Engineer: The site has an isoleucine on a helix face, set between glutamates. The target is a Bacteroidota sensor of an ECF-type sigma factor, possibly just one domain of it, and the binder is an 81-residue minibinder.

Target: MKTRIAFFIILVSSAFTAQSQDKVMLEMLKRDLKAETRAIVAEAMNVAPAKETEFWRVYSEMEVELDALIDKRAGNIQKFAENYTNLTDDVIDDLAKTYFDIEATRLKIFKKYYKRMTKIIGKKPAARFIQIMDQIQLLIDVQIAAEEPLIE

Starting binder: PETEEEREARVKRQLAIIAALRKANVPIARRMAFRIIEQLAKDSPEGMSDAEIEREARKLRQLILRFANKVLDYFEVKAYQ

In silico complex, binder last:
């Protein structure tokens, strides 16, 4: 009895501290990945000097919209991890609905910025920009998927 | 709740997965970078020499690997939590 109570107190305290540190770690990762993505895009895209200011302004607007999705996705991953051993049908359905919403919103953002970039740099460079952003997203997604358990 | 033995086994498995991904990311990044720079070379009116393509692809590959490793570094820290 006393050993189980002490173990429970330690786990609760660790969870509280880990949640605070998780938020700081996530914000640092988000900042780092934004900088690295911008560096990749800069090297991968040969944007004409006359268009650079407008390209990067629109890119920064896209970054802001994608940032909100990162937060929502991180929250959904955390919810899955917290409920992994006691998944109810209601929790499973909520996780799935949130996942569908995130993916639908990402597609809407990619469609929006394909159109906006087309006006600045033309259709072919805009399509390639979207390909590069999608490949960067796939690189993140593979890492996350490798860590997630399958629903039983 | 997770026992100490269960935690040690989980951490070991997660670190093995991370190590495997670090290794797998190298050829992936190399191919991504080369294909992107090849397309830039085709788009260039002046073209690019093979040496120029290799140099720019190596630079881009390094950026892609740095990105991927920052993600894996995050998961490595989380594995111990």
């Amino acid at each position: 009895m006393k050993t189980r109570i002490a173990f429970f107190i330690i786990l609760v305290s660790s969870a509280f501290t880990a949640q605070s540190q998780d938020k700081v770690m996530l914000e640092m990762l988000k900042r780092d990945l934004k900088a690295e993505t911008r560096a990749i895009v800069a090297e991968a895209m040969n944007v004409a000097p006359a268009k650079e200011t407008e390209f990067w302004r629109v890119y920064s607007e896209m970054e802001v919209e994608l940032d909100a999705l990162i937060d929502k996705r991180a929250g959904n991953i955390q919810k899955f991890a917290e409920n992994y051993t006691n998944l109810t049908d209601d929790v499973i359905d909520d996780l799935a609905k949130t996942y569908f919403d995130i993916e639908a919103t990402r597609l809407k953002i990619f469609k929006k910025y394909y159109k906006r970039m087309t006006k600045i740099i033309g259709k072919k460079p805009a399509a390639r920009f979207i390909q590069i952003m999608d490949q960067i997203q796939l690189l993140i997604d593979v890492q996350i998927a490798a860590e997630e358990p399958l629903i039983e | 709740p997770e026992t100490e033995e269960e935690r040690e086994a989980r951490v070991k498995r997660q670190l093995a997965i991370i190590a495997a991904l670090r290794k797998a990311n190298v050829p992936i990044a190399r191919r991504m970078a080369f294909r992107i720079i090849e397309q830039l070379a085709k788009d260039s009116p002046e073209g690019m020499s093979d040496a120029e393509i290799e140099r720019e692809a190596r630079k881009l590959r390094q950026l892609i690997l740095r990105f991927a490793n920052k993600v894996l570094d995050y998961f490595e820290v989380k594995a111990y939590q």

Analyst: That is the target's Ile40, between Glu36 and Glu43. Every structure and binding effect here comes from computation, not measurement. Substitutions are always in the binder, and each variant is compared with the parent, the best design so far.

Engineer: What does Ile64 to Met do?

Analyst: Predicted affinity increases, so this becomes the parent. Both side chains, on the binder's second helix, rest against target Ile40. Flexible methionine may fit more comfortably, though the contacts show no difference.

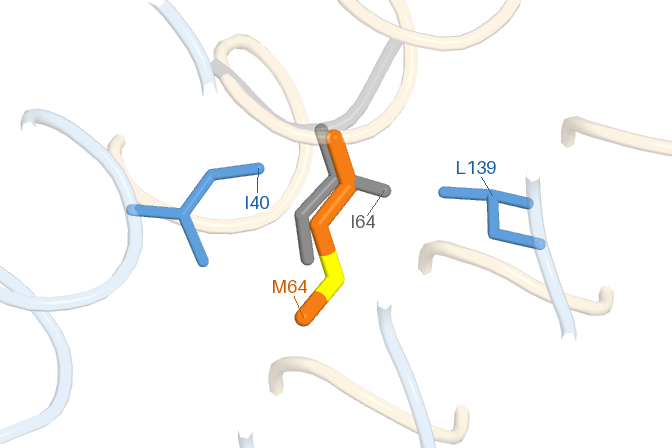
Ile64 to Met near Ile40 and Leu139, with the old side chain gray, the new one orange and target residues blue. Only one of the repeated predictions is pictured each time, with dashes for its possible hydrogen bonds; the description keeps to bonds found in a majority of the models.

Engineer: And Glu56 to Arg, on the same helix?

Analyst: It is favored by the calculation and carried forward. The glutamate sits close to target Glu43, like charge against like. Arginine forms a salt bridge with Glu43 and hydrogen-bonds to its backbone, plausibly turning repulsion into attraction.

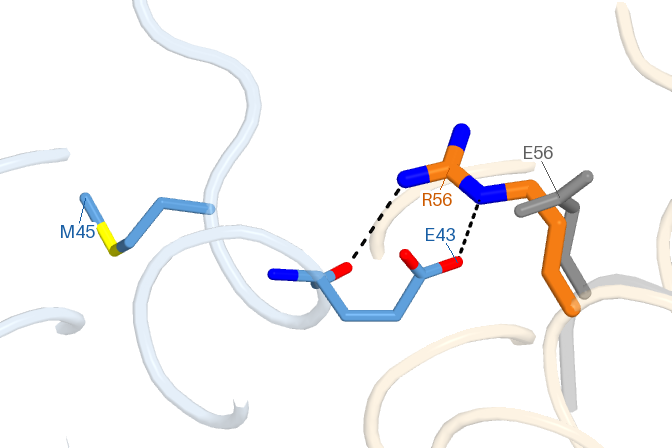
Glu56 to Arg, with target Glu43 and Met45.

Engineer: What about Leu63 to Arg?

Analyst: Computed binding goes down. Leucine covers target Ala39, Ile40 and Glu43. Arginine keeps Ala39 and pairs with Glu36 but leaves the others, so the salt bridge apparently cannot repay the lost packing.

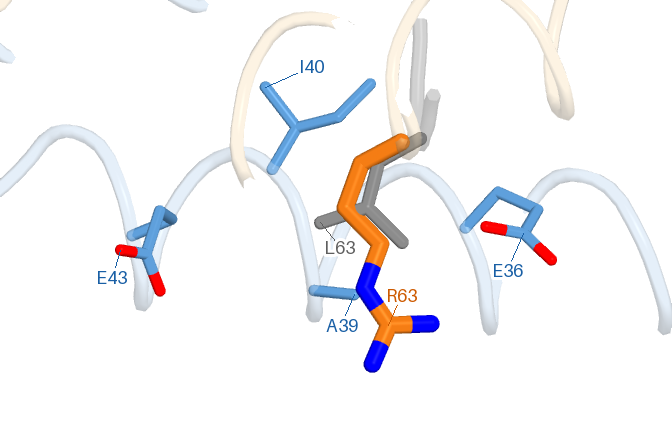
Leu63 to Arg, with target Glu36, Ala39, Ile40 and Glu43.

Engineer: How does Leu60 to Tyr fare?

Analyst: It is strongly disfavored by the calculation. Both residues touch target Ile40, Glu43 and Ala44, but elsewhere binder Gln39 loses target Arg128 and binder Phe75 loses Gln143. The bulky ring may disturb how the helices sit.

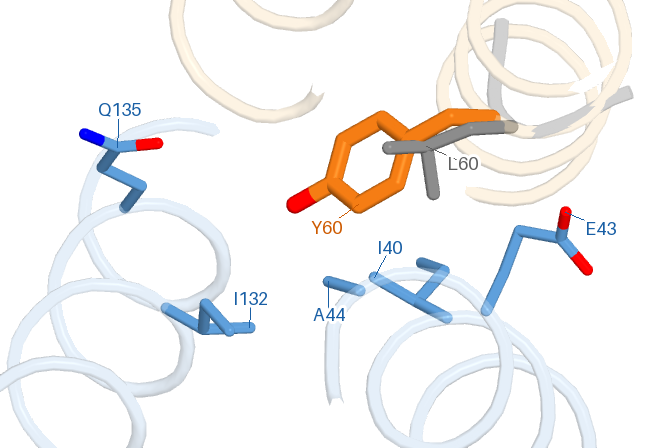
Leu60 to Tyr, with target Ile40, Glu43 and Ala44.

Engineer: Take Phe67 to Pro with Leu72 to Val.

Analyst: The pair is predicted to be harmful. Phe67 occupies the central hydrophobic patch, and proline gives up target Leu33 and Leu139 while probably straining the helix. Val72 still meets target Gln143, though binder Asn25 loses its hydrogen bond there. Neither substitution's share is isolated.

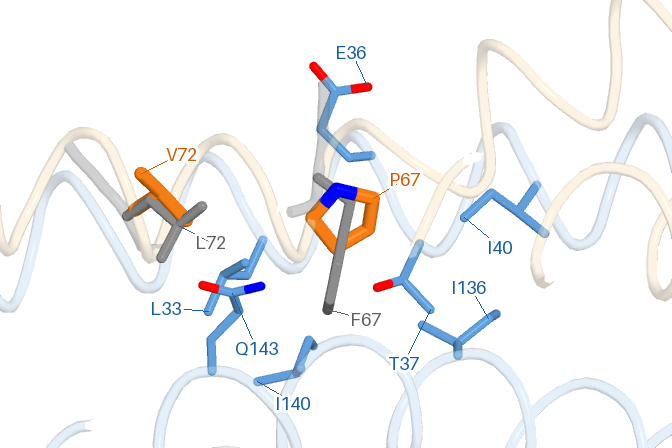
Phe67 to Pro and Leu72 to Val, with target Leu33, Ile40, Ile136, Ile140 and Gln143.

Engineer: On the first helix, Ile36 to Phe with Leu40 to Pro?

Analyst: Predicted affinity decreases sharply. Both original residues lean on target Ala44. Phenylalanine keeps it and adds Ile132 and Gln135, while proline holds no lasting contact. Helix disruption by proline is plausible, but the ring could contribute too.

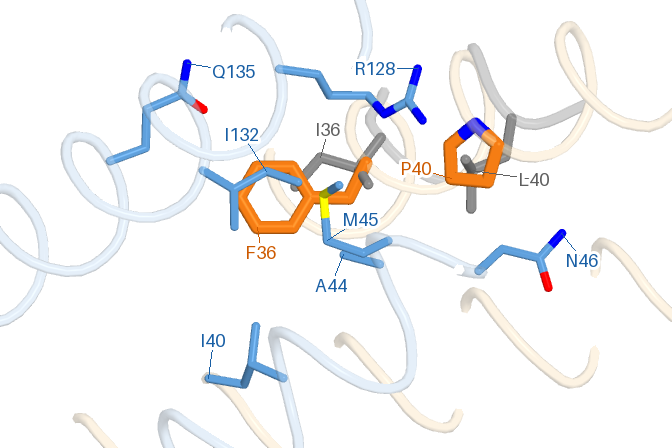
Ile36 to Phe and Leu40 to Pro, with target Ala44, Ile132 and Gln135.

Engineer: Leu60 to Asn together with Lys70 to Tyr?

Analyst: That variant is far inferior by the score. It cannot be placed reliably on the target, so its contacts are unknown. It removes both a leucine covering target Ile40 and a lysine paired with Asp32, and either loss could matter.

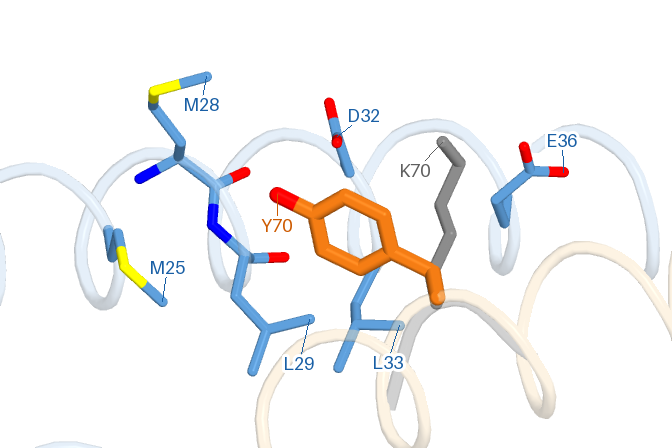
Lys70 to Tyr, with the variant overlaid on the parent's pose, near target Asp32 and Glu36.

Engineer: What happens with Leu60 to Met?

Analyst: Computed binding goes down. Methionine retains target Ile40, Glu43 and Ala44, so the local contacts don't explain it. Taken with the tyrosine variant, this suggests that leucine's shape matters beyond being hydrophobic.

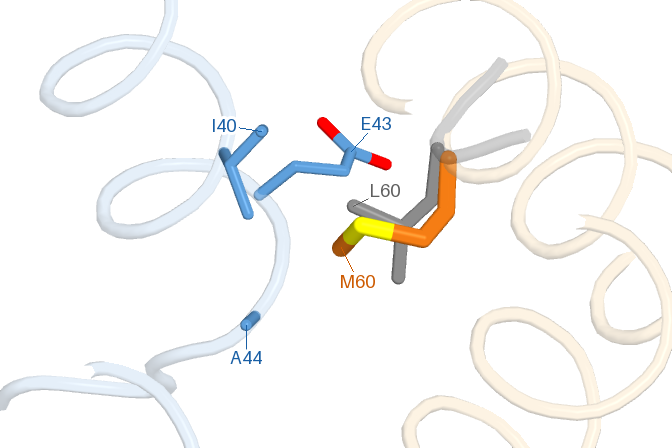
Leu60 to Met, with target Ile40, Glu43 and Ala44.

Engineer: And Ile18 to Met with Tyr74 to Asp?

Analyst: Together they are predicted to be very harmful. Position 18 only grazes target Glu147 either way. Tyr74 lies across target Met25, Leu26 and Leu29, whereas aspartate reaches only Leu29, and binder Lys78 loses its salt bridge to Asp22. A short, charged side chain on that hydrophobic patch is the likelier cause.

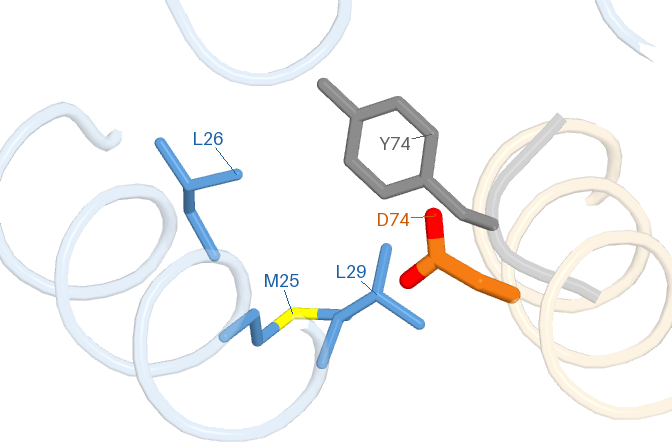
Tyr74 to Asp, with target Met25, Leu26 and Leu29.

Engineer: Suppose Leu63 to Arg comes with Phe75 to Leu.

Analyst: The combination is disfavored by the calculation. Arginine again trades packing on target Ile40 and Glu43 for a Glu36 salt bridge. Leu75 keeps target Gln143 but drops the ring's contacts with Ile144 and Glu147. Since Arg63 alone is already unfavorable, leucine's effect is unclear.

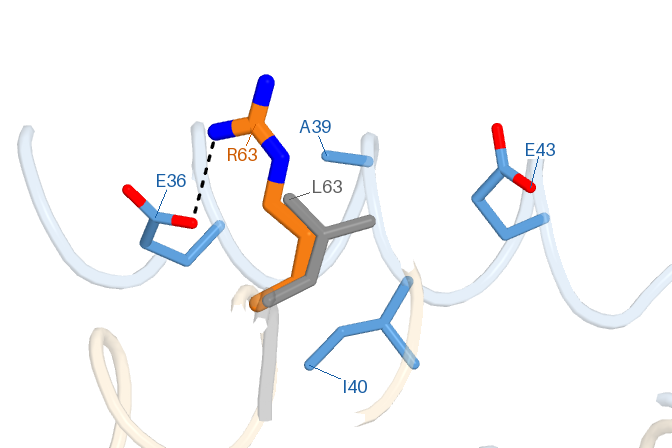
Leu63 to Arg, with target Glu36, Ala39, Ile40 and Glu43.

Engineer: What about Met32 to Leu, on the first helix?

Analyst: Predicted affinity decreases. Methionine lies against target Gln135, which leucine hardly reaches. The longer, unbranched chain seems better suited to spanning that gap.

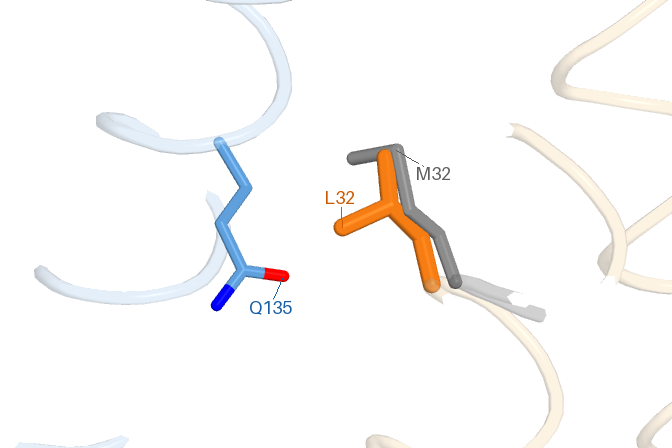
Met32 to Leu, with target Gln135.

Engineer: Asp43 to Leu with Phe75 to Leu?

Analyst: Computed binding goes down steeply. Binder Asp43 forms a salt bridge with target Arg128, which leucine merely brushes. Leu75 again lacks target Ile144 and Glu147, and the binder shifts position. Weakening both ends of the interface at once may be responsible.

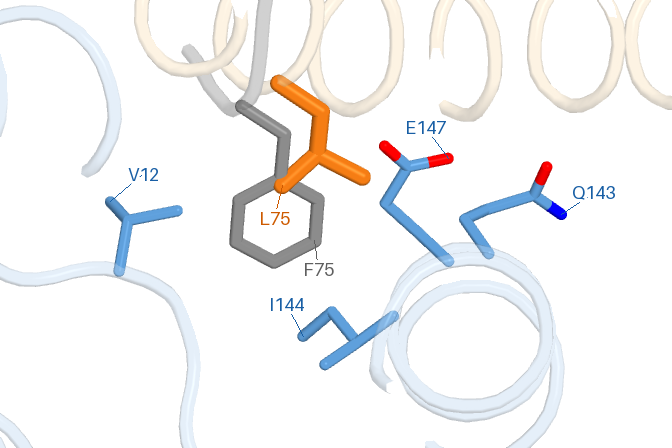
Phe75 to Leu, with target Gln143, Ile144 and Glu147.

Engineer: How about Leu21 to Lys?

Analyst: It is predicted to be harmless, with no clear gain, so the parent stays. This first-helix leucine touches target Ala146. Lysine instead pairs with Glu147 and hydrogen-bonds to the Gln143 backbone, apparently an even trade.

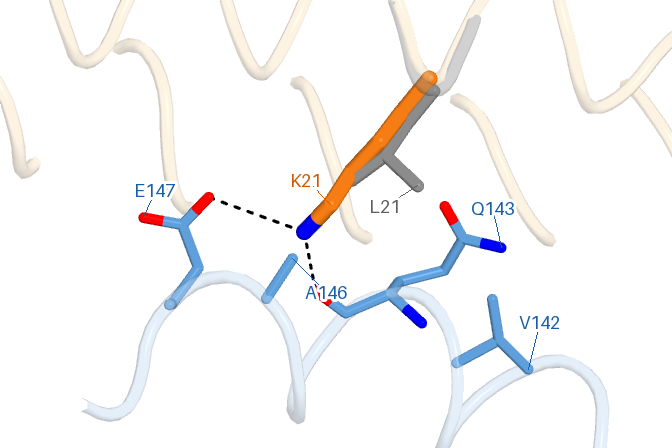
Leu21 to Lys, with target Gln143, Ala146 and Glu147.

Engineer: Phe75 to Ala with Lys78 to Tyr?

Analyst: The variant is inferior by the score. Alanine loses target Gln143 and Ile144 and scarcely meets Glu147. Tyrosine exchanges the salt bridge to target Asp22 for contacts with Ile10, Leu11, Ser14 and Met25. That new packing seemingly fails to offset the losses.

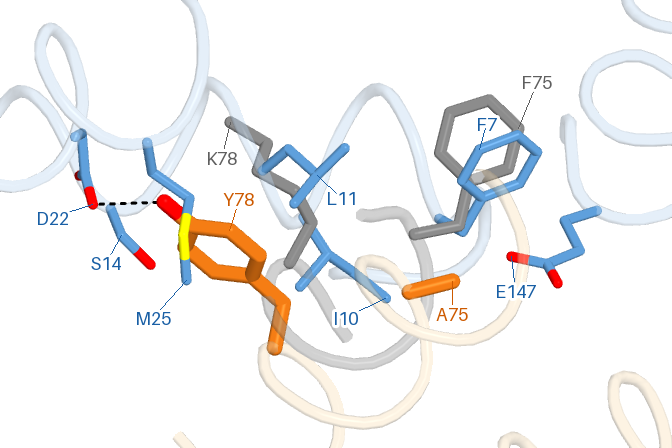
Lys78 to Tyr and Phe75 to Ala, with target Ile10, Leu11, Ser14, Asp22, Met25 and Glu147.

Engineer: And Leu40 to Met with Leu72 to Glu?

Analyst: Predicted affinity is essentially unchanged, and the parent stays. Methionine keeps target Ala44 and adds Asn46. Glutamate leaves target Gln143 and brings like charge near Glu147. A gain and a loss may cancel, or both may be minor.

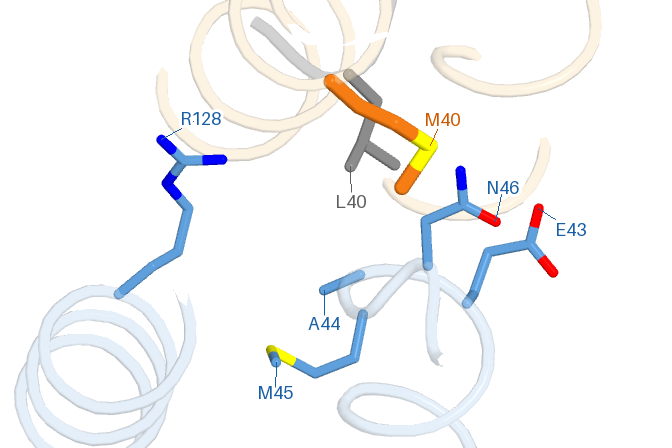
Leu40 to Met, with target Ala44 and Asn46.

Engineer: What of Arg56 to Phe with Lys59 to Arg?

Analyst: The calculation disfavors them heavily. Phenylalanine finds no stable partner, and Arg59 touches target Glu43 without lysine's salt bridge. Both charge pairings with Glu43 disappear, along with the backbone hydrogen bond, which probably explains the drop.

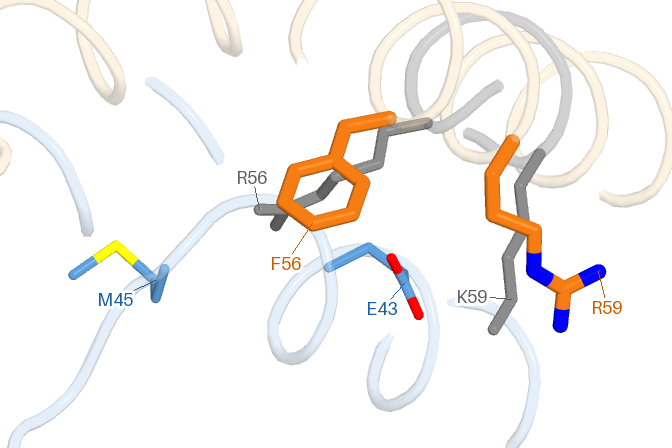
Arg56 to Phe and Lys59 to Arg, with target Glu43 and Met45.

Engineer: And Leu21 to Met with Phe67 to Leu?

Analyst: The pair is predicted to be helpful and is kept. Met21 extends from target Ala146 onto Val142 and Gln143. Leu67 lets go of target Ile136 but retains Leu33, Glu36, Ile40, Leu139 and Ile140, and binder Ala68 now meets Gln143. A smaller central residue may let the helix settle closer, but the credit cannot be divided.

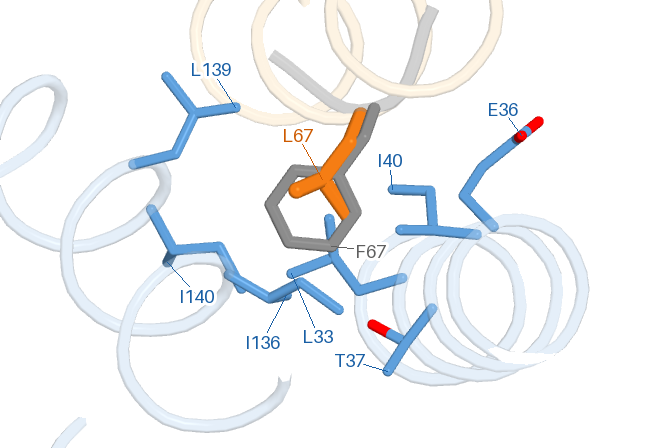
Phe67 to Leu, with target Leu33, Glu36, Ile40, Ile136, Leu139 and Ile140.

Engineer: Which design is best overall?

Analyst: That one, carrying Ile64 to Met, Glu56 to Arg, Leu21 to Met and Phe67 to Leu. It is far superior to the start by the score, and its interface is modelled with confidence.

Final binder: PETEEEREARVKRQLAIIAAMRKANVPIARRMAFRIIEQLAKDSPEGMSDAEIERRARKLRQLMLRLANKVLDYFEVKAYQ

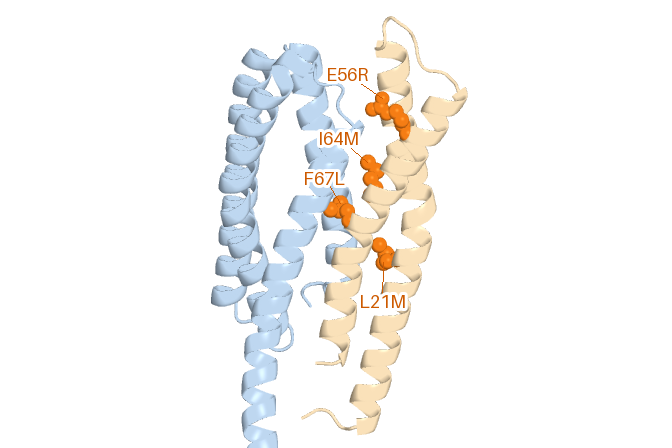
The final complex, with the target pale blue, the binder pale orange and the substituted side chains as orange spheres.

Engineer: So what does this target want from a binder?

Analyst: The predictions favor a hydrophobic center around target Ile40, with leucine at binder positions 60 and 63 and methionine at 64. Leu67 beside them is favored in combination with Met21, which covers target Val142, Gln143 and Ala146. Binder Met32 suits target Gln135, and the aromatic Tyr74 and Phe75 appear worth keeping over target Met25, Leu29 and Ile144.

Around that center, they favor complementary charges: binder Arg56 and Lys59 against target Glu43, and probably Lys70 against Asp32 and Asp43 against Arg128. They argue against an acid at 56, replacing Leu60, and trading the packing at 63 for a salt bridge. On the less certain evidence of paired substitutions, they also discourage proline within the helices and aspartate at 74.